Scientist: The target is an ABM domain-containing protein from Corynebacterium: MSKIVFHCLVKPTESEALAEAFRTKLSEFDRAGRVSDVAVSVASADTDAQLVEQWERENPKEPLGERKVFRYLLSFDQHGGSLNELAMDLSELLTPRAELPPDPVLREFDELLESVATYPWNVAVFR

The starting antibody Fv, numbered sequentially along each chain, is: VH: DVKLVESGGGLVKPGGSLKLSCAASGFTFSDYYMSWVRQTPEKRLEWVAIIRHNGSEKYYSDSVKGRFTISRDNAKNTLYLQMSSLKSEDTAMYYCTREDFLFSRFYYYDYWGQGTSVTVSS VL: DIQMTQSPASLSASVGETVTITCRASGNIRKYLAWYQQKQGKSPQLLVYNANRLEDGVPSRFSGSGSGTQYSLKINSLQPEDFGSYYCQHHFSVQTTFGGGTKLEIK

Co-folded model of the target and the binder:
């Protein structure tokens, strides 16, 4: 049994939608044979000064507002591969890819088409 | 002003126990994840354990899981490592480390103590 | 689970030379990579985080680069105080690992 825990700073009204996004992504991995017996749970967690500081630094014009820390526990049986790489794939739901293609035209498309919400987050992987 | 001071190291026989302490000052201790990192006699660095700022989450390397317990007392600004069932491969300098707040993902160590030495031998 | 392979294991260089140390990850670590310097008899000190961000107080002759699985630390115009050991570390999740280290010795 492999586990991935994300702590995410999220509006309470969006917390269940993010859990469903994780379930959807894990279902894709299940269909691809990478995981099985997938479960996702979400619960409120105590605040985290590091996540609040990340929000404030990256969003200086938008106050913290109602955002709170939620703990997302992803559990599954893994069928090969790296647990860290799987966690990095999942983290794309939380942060745009930091690296752009070298082709300038493709970079312009990525910037113009980027719509993935950014949440301050951290991650732990374990078994 | 950040200062981390480890203590409690020493010589211990295999199967023995030892408790390390780390006194923290110069920052708001309860805001930070804290870790133990060890350096073997071969000079390899190995992460040992990490604890969430409020103590609610604890994670261990596979080599120490089930034998070591990380804990913290935020009222005393102190980090602990309880080591049990010690083996010769646990011989190392043990460092207390702080996770950095700056810019992005956590788990890099911006401040290190001077270390406390643990030797496990017969 | 992510392993870091660091090279070279040791390096001899003269003051004023430029050196490069490399670090390879067994999987994509998306620039979640730090570099540490350890002088003889001292604890490690952070130099670089997020692959290319210098920690405050680190001289500009140090620079980090890389993406994906391949990363480098470059030291321009070596100074006497730069000799010691250097370690890379992936820092994506709590399950972190270090490279084996590079000992930089004065020629």
């Amino acid at each position: 049994m492999s586990k991935i825990v994300f702590h995410c700073l999220v509006k309470p009204t969006e917390s269940e939608a993010l859990a469903e996004a994780f379930r959807t992504k894990l279902s894709e991995f299940d269909r691809a044979g990478r995981v099985s017996d997938v479960a996702v749970s979400v619960a409120s967690a105590d605040t985290d000064a590091q996540l609040v500081e990340q929000w404030e630094r990256e969003n200086p014009k938008e106050p913290l507002g109602e955002r709170k820390v939620f703990r997302y526990l992803l559990s599954f049986d893994q069928h090969g591969g790296s647990l860290n790489e799987l966690a990095m794939d999942l983290s794309e739901l939380l942060t745009p890819r930091a690296e752009l293609p070298p082709d300038p035209v493709l970079r312009e498309f990525d910037e113009l088409l980027e719509s993935v919400a950014t949440y301050p987050w951290n991650v732990a992987v374990f078994r | 002003d950040v200062k981390l001071v480890e203590s409690g190291g020493g010589l211990v026989k295999p199967g023995g126990s030892l408790k390390l302490s780390c006194a923290a000052s110069g920052f708001t201790f309860s805001d930070y994840y804290m870790s133990w990192v060890r350096q073997t006699p071969e000079k390899r660095l190995e992460w040992v354990a990490i604890i969430r700022h409020n103590g609610s989450e604890k994670y261990y390397s596979d080599s120490v899981k089930g034998r070591f317990t990380i804990s913290r007392d935020n009222a005393k600004n102190t980090l602990y490592l309880q080591m049990s069932s010690l083996k010769s491969e646990d011989t190392a300098m043990y460092y207390c480390t702080r996770e950095d707040f700056l810019f992005s993902r956590f788990y890099y160590y911006d401040y290190w103590g001077q270390g406390t030495s643990v030797t496990v031998s017969s | 689970d992510i392993q870091m392979t660091q090279s070279p294991a040791s390096l001899s260089a003269s003051v004023g030379e430029t050196v490069t140390i490399t670090c390879r990850a067994s999987g994509n670590i998306r620039k979640y990579l730090a570099w540490y310097q350890q002088k003889q008899g001292k604890s490690p000190q952070l130099l670089v985080y997020n692959a290319n961000r210098l920690e405050d107080g680190v001289p500009s002759r140090f620079s980090g680069s890389g993406s994906g699985t391949q990363y480098s630390l470059k030291i321009n115009s070596l100074q006497p105080e730069d000799f010691g050991s250097y370690y890379c570390q992936h820092h994506f999740s709590v399950q972190t690992t270090f490279g084996g280290g590079t000992k930089l010795e004065i020629k």

Colleague: All structures and binding outcomes here are predicted, not measured.

Scientist: In CDR-H2, VH Tyr59 packs against target Ala124 and Phe126. In CDR-L1, VL Arg30 touches target Met88 and Glu92 and hydrogen-bonds to the Met88 backbone. What's the predicted effect of valine in place of Tyr59 with tyrosine in place of Arg30?

Colleague: Strongly negative. Valine reaches only Phe126, while tyrosine meets target Met88 and Arg97 without the hydrogen bond. Shrinking VH Tyr59 may uncover the target's strand, but either mutation could be responsible.

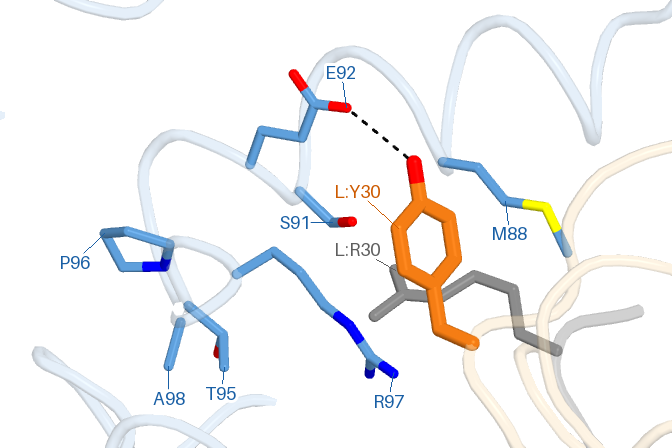
Tyrosine (orange) in place of VL Arg30 (gray), with target residues including Met88, Glu92 and Arg97 in blue. Throughout, dashed lines are the polar contacts of just the one model drawn; a bond that most other predictions lack is treated as absent in the text.

Scientist: In CDR-H3, VH Phe101 rests on target Gln50, and VH Asp110 makes no lasting contact. How do glycine in place of Phe101 and serine in place of Asp110 affect recognition?

Colleague: Predicted recognition improves, and both mutations carry forward. Glycine only grazes Gln50 and serine makes no lasting contact. The loop may settle more easily, though the contacts don't explain the gain.

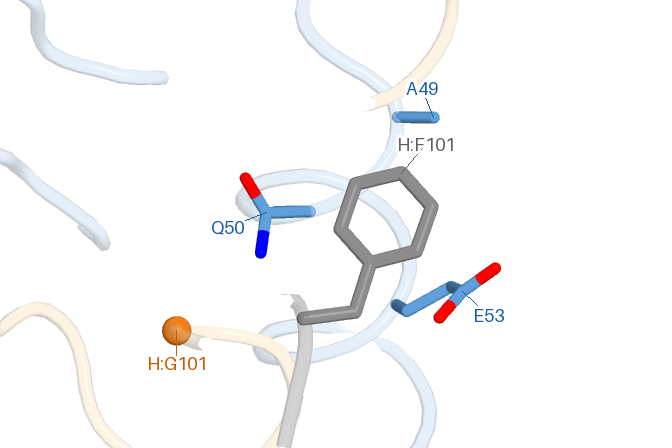
Glycine in place of VH Phe101, with target Ala49, Gln50 and Glu53.

Scientist: VH Glu57, in CDR-H2, forms a salt bridge with target Arg71 and a hydrogen bond with target His7. Does tyrosine in place of Glu57 gain or lose affinity against the best design so far?

Colleague: It loses a great deal of predicted affinity, and no reliable binding arrangement emerges. A bulky, neutral ring probably cannot replace a carboxylate beside Arg71.

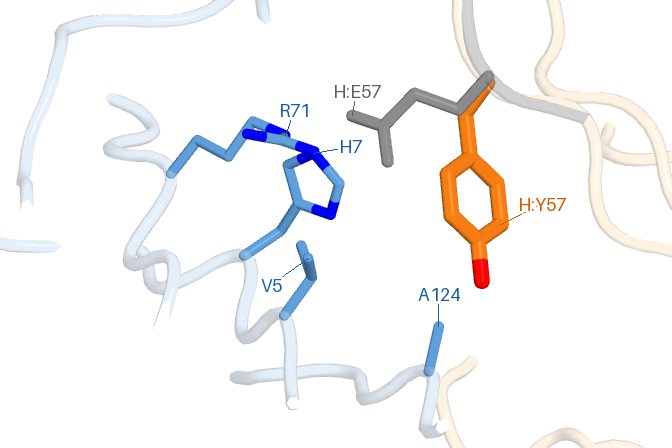
Tyrosine in place of VH Glu57, overlaid on the earlier pose, with target His7 and Arg71.

Scientist: VH Tyr33, in CDR-H1, hydrogen-bonds to target Asn122, and VH Phe103, in CDR-H3, leans on target Arg57. Does glutamine in place of Tyr33 with valine in place of Phe103 do anything to binding?

Colleague: Yes, it weakens predicted binding. Glutamine's backbone bonds to target Gln50, but the Asn122 link is gone, and valine loses touch with the target. Either loss could matter.

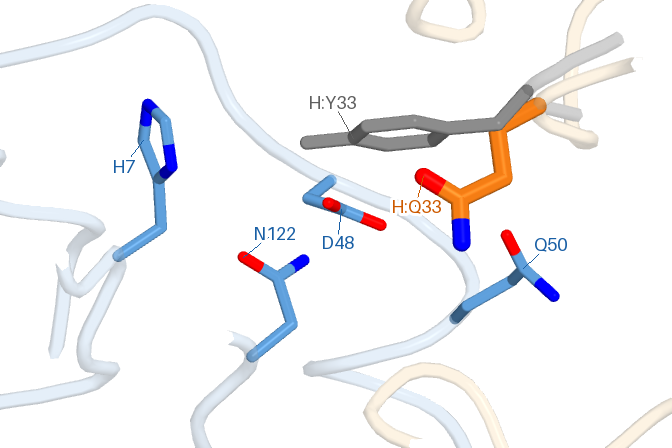
Glutamine in place of VH Tyr33, with target Asp48, Gln50 and Asn122.

Scientist: VL Gly27, in CDR-L1, just brushes target Glu85. What verdict would you give serine in place of Gly27?

Colleague: Unfavourable; predicted binding goes down. Serine packs against Glu85, but VL Asn28 loses its backbone bond to that residue, and VL Arg30 its bonds to target Met88 and Asp89. Glycine may permit a loop shape that serine disturbs.

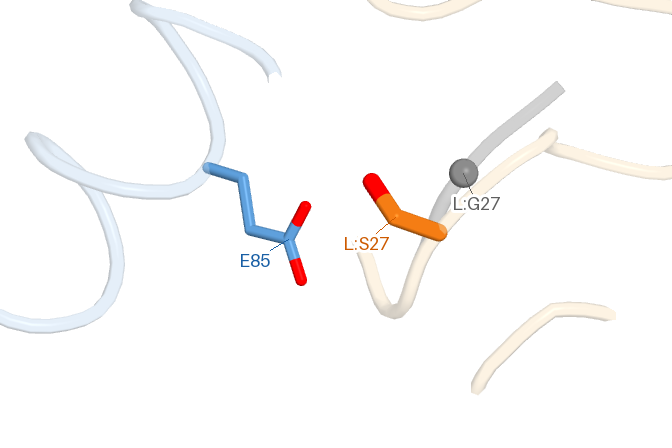
Serine in place of VL Gly27, with target Glu85.

Scientist: VH Tyr107, in CDR-H3, packs against target Asn122 and bonds to the backbone of target Val123. What's the effect of isoleucine in place of Tyr107, together with asparagine in place of VH Tyr33, which bonds to Asn122?

Colleague: Negative, by prediction. Neither new residue keeps a stable contact. Both probably lack the reach of tyrosine, whose ring holds a hydroxyl out towards this strand.

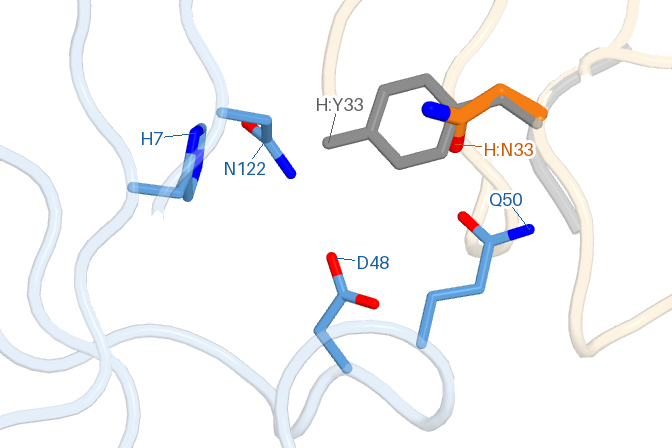
Asparagine in place of VH Tyr33, with target Asp48 and Asn122.

Scientist: In CDR-H1, VH Tyr32 lies against target Gln50, next to VH Tyr33 and its bond to target Asn122. How does recognition respond to valine in place of Tyr32 and arginine in place of Tyr33?

Colleague: Predicted recognition suffers badly, with no dependable placement on the target. Removing neighbouring rings may strip the loop of a packing surface, though their roles can't be separated.

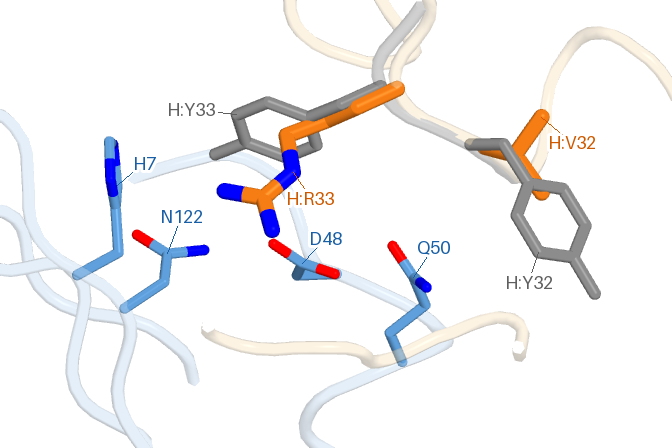
Valine in place of VH Tyr32 and arginine in place of VH Tyr33, overlaid on the earlier pose, with target Gln50 and Asn122.

Scientist: VL Phe92, in CDR-L3, nestles among target Ala87, Met88, Ser91, Trp121 and Val123. Does tryptophan in place of Phe92 gain or lose affinity?

Colleague: Predicted affinity falls sharply. Tryptophan keeps those neighbours and adds a bond to the backbone of target Asn84, but VL Ser93 leaves target Val125 and VL Asn28 loses its bond to target Glu85. This largely hydrophobic pocket seems to fit phenylalanine closely, so a larger ring may displace the surrounding loops.

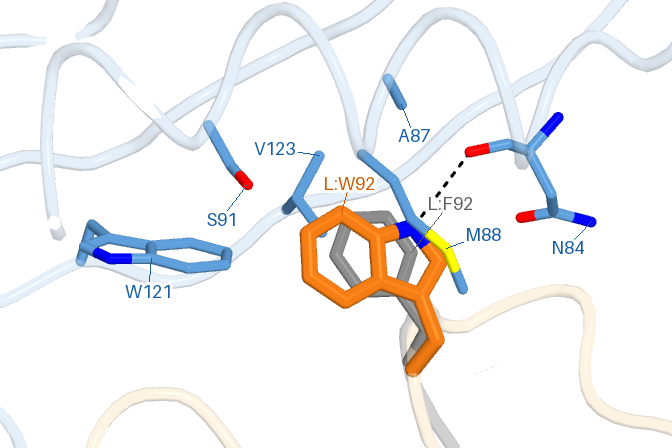
Tryptophan in place of VL Phe92, with target Asn84, Met88, Trp121 and Val123.

Scientist: VH Asn54, in CDR-H2, hydrogen-bonds to target Asp46. Does tyrosine in place of Asn54, with isoleucine in place of VL Phe92 in that pocket, change binding?

Colleague: Yes, it greatly weakens predicted binding, and the complex has no trustworthy pose. Branched isoleucine may fill the pocket poorly, or tyrosine may crowd Asp46.

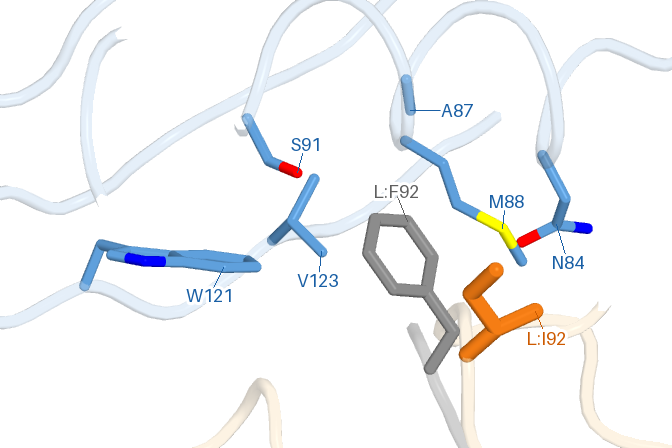
Isoleucine in place of VL Phe92, overlaid on the earlier pose, with target Met88, Trp121 and Val123.

Scientist: VH Leu102, in CDR-H3, touches target Gln50 and Glu53. What's your verdict on valine in place of Leu102, with tyrosine in place of the pocket residue VL Phe92?

Colleague: Unfavourable; modelled binding drops. Valine keeps only Glu53. Tyrosine bonds to the target's Asn84 backbone and retains Met88, but loses the rest of the pocket. Its hydroxyl may draw the ring away, although valine could share the blame.

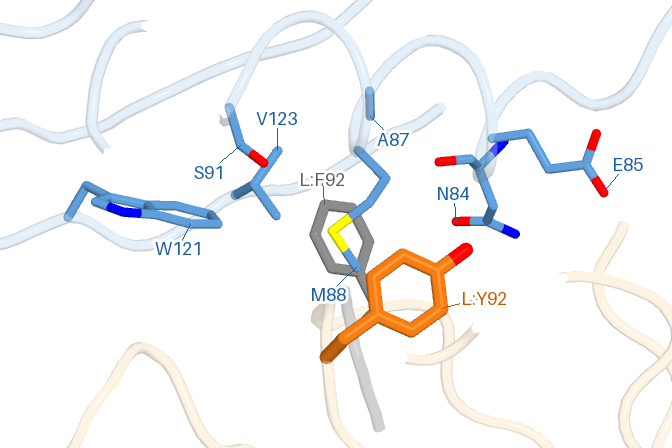
Tyrosine in place of VL Phe92, with target Asn84, Met88, Trp121 and Val123.

Scientist: VL Arg30 packs on target Met88 and bonds to its backbone. It now also forms salt bridges with target Asp89 and Glu92, close to the like charge of target Arg97. What's the effect of leucine in place of Arg30?

Colleague: Neutral, by prediction, so arginine stays. Leucine keeps only the Met88 packing. The salt bridges may be worth little, or relief from Arg97's repulsion may offset their loss.

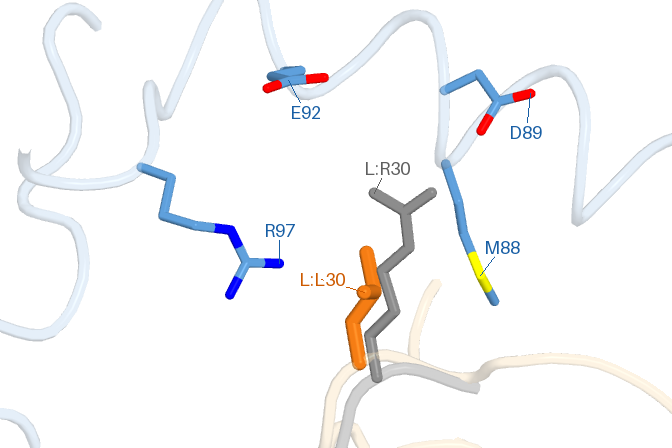
Leucine in place of VL Arg30, with target Met88, Asp89, Glu92 and Arg97.

Scientist: How does recognition fare with threonine in place of VH Tyr33, the partner of target Asn122, and asparagine in place of VH Leu102, which touches target Gln50 and Glu53?

Colleague: It suffers heavily in the prediction. Threonine only skims Gln50, and asparagine trades leucine's packing for a backbone bond to target Arg57. Every mutant lacking Tyr33 has fared worse, which suggests it matters, though each carries another mutation.

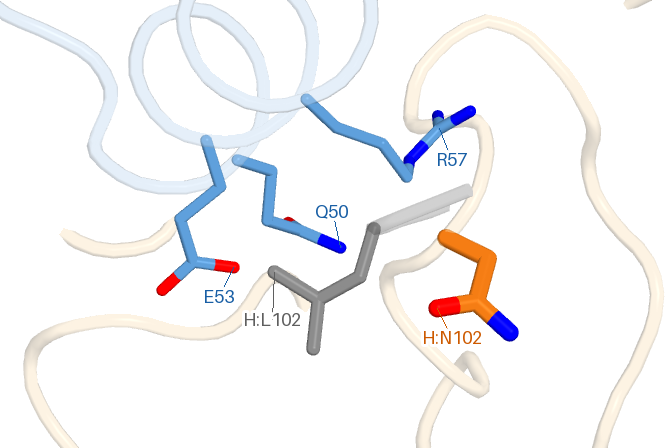
Asparagine in place of VH Leu102, with target Gln50, Glu53 and Arg57.

Scientist: Does lysine in place of VL Arg30, beside target Met88, Asp89 and Glu92, gain or lose affinity?

Colleague: Neither gain nor loss is predicted, and arginine remains. Lysine keeps the packing and salt bridges without the backbone bond. Since leucine does about as well, charge looks optional here.

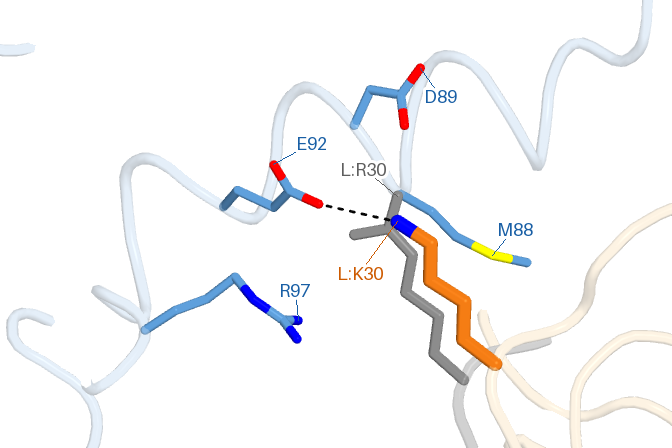
Lysine in place of VL Arg30, with target Met88, Asp89, Glu92 and Arg97.

Scientist: VL Glu55, in CDR-L2, has no lasting target contact. VL Gln95, in CDR-L3, packs against target Val125 and bonds to its backbone. Does alanine in place of Glu55 with methionine in place of Gln95 alter binding?

Colleague: Yes, it strengthens predicted binding, and both mutations are kept. Alanine makes no lasting contact either. Methionine gives up the Val125 bond but keeps the packing, and its backbone bonds to target Asn84. A hydrophobic side chain may suit Val125, or shedding a negative charge may help against this acidic target.

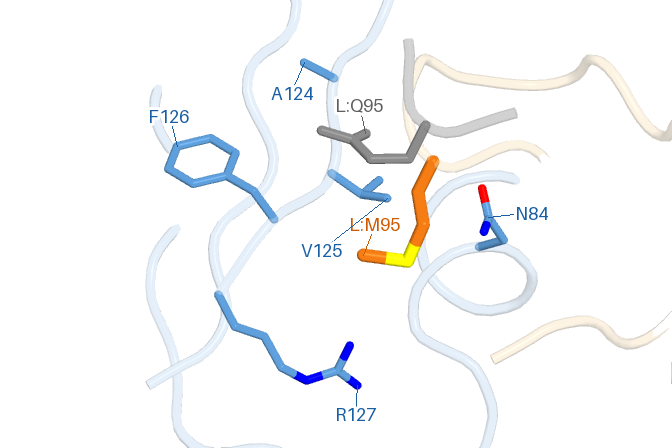
Methionine in place of VL Gln95, with target Asn84 and Val125.

Scientist: VL Val94, in CDR-L3, sits against target Ala124. What verdict would you give serine in place of Val94?

Colleague: Favourable; predicted binding goes up, and serine joins the best design so far. It keeps the Ala124 contact and adds a hydrogen bond to the backbone of target Val125. A small hydroxyl probably satisfies the strand's backbone as valine's side chain cannot.

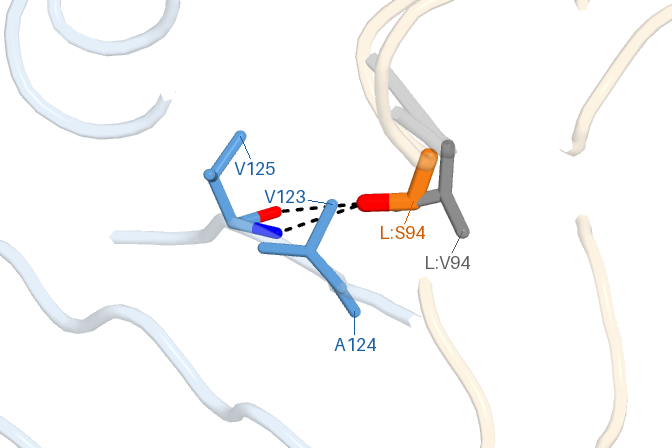
Serine in place of VL Val94, with target Val123, Ala124 and Val125.

Scientist: VL His90, in CDR-L3, now packs against target Met88. What's the effect of asparagine in place of His90?

Colleague: Negative, by prediction. Asparagine only grazes target Asn84 and Met88, and VL Tyr32 also loses Met88. The histidine ring probably helps organise the packing around that methionine.

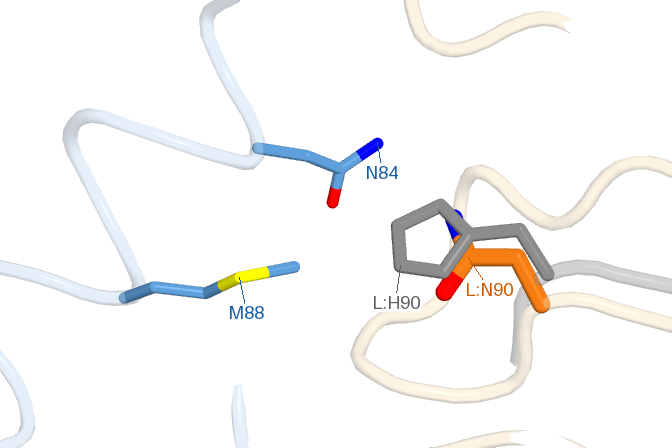
Asparagine in place of VL His90, with target Asn84 and Met88.

Scientist: Which design is best overall?

Colleague: The one with VH Gly101 and Ser110 and VL Ala55, Ser94 and Met95. It is predicted to bind far better than the start, with a confidently modelled interface: VH: DVKLVESGGGLVKPGGSLKLSCAASGFTFSDYYMSWVRQTPEKRLEWVAIIRHNGSEKYYSDSVKGRFTISRDNAKNTLYLQMSSLKSEDTAMYYCTREDGLFSRFYYYSYWGQGTSVTVSS VL: DIQMTQSPASLSASVGETVTITCRASGNIRKYLAWYQQKQGKSPQLLVYNANRLADGVPSRFSGSGSGTQYSLKINSLQPEDFGSYYCQHHFSSMTTFGGGTKLEIK

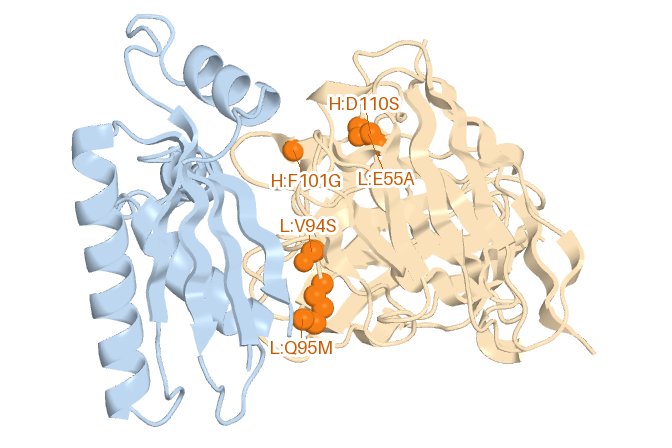
The final complex, with the target pale blue, the binder pale orange and side chains that differ from the start as orange spheres.

Scientist: So what does this target want from a binder?

Colleague: The predictions favour phenylalanine at VL 92, in the pocket by target Met88, Trp121 and Val123, with VL His90 alongside, and an acid at VH 57 facing target Arg71. Along the target strand from Asn122 to Phe126, they favour a small hydroxyl at VL 94. On the evidence of paired mutations only, they also favour methionine at VL 95 and tyrosines at VH 33, 59 and 107.

VL 30 accepts arginine, lysine or leucine, all touching target Met88, and VH 101 can do without its ring. The predictions argue against a larger ring at VL 92, tyrosine at VH 57, serine at VL 27 and asparagine at VL 90. An added hydrogen bond seems worthwhile only when the surrounding fit survives.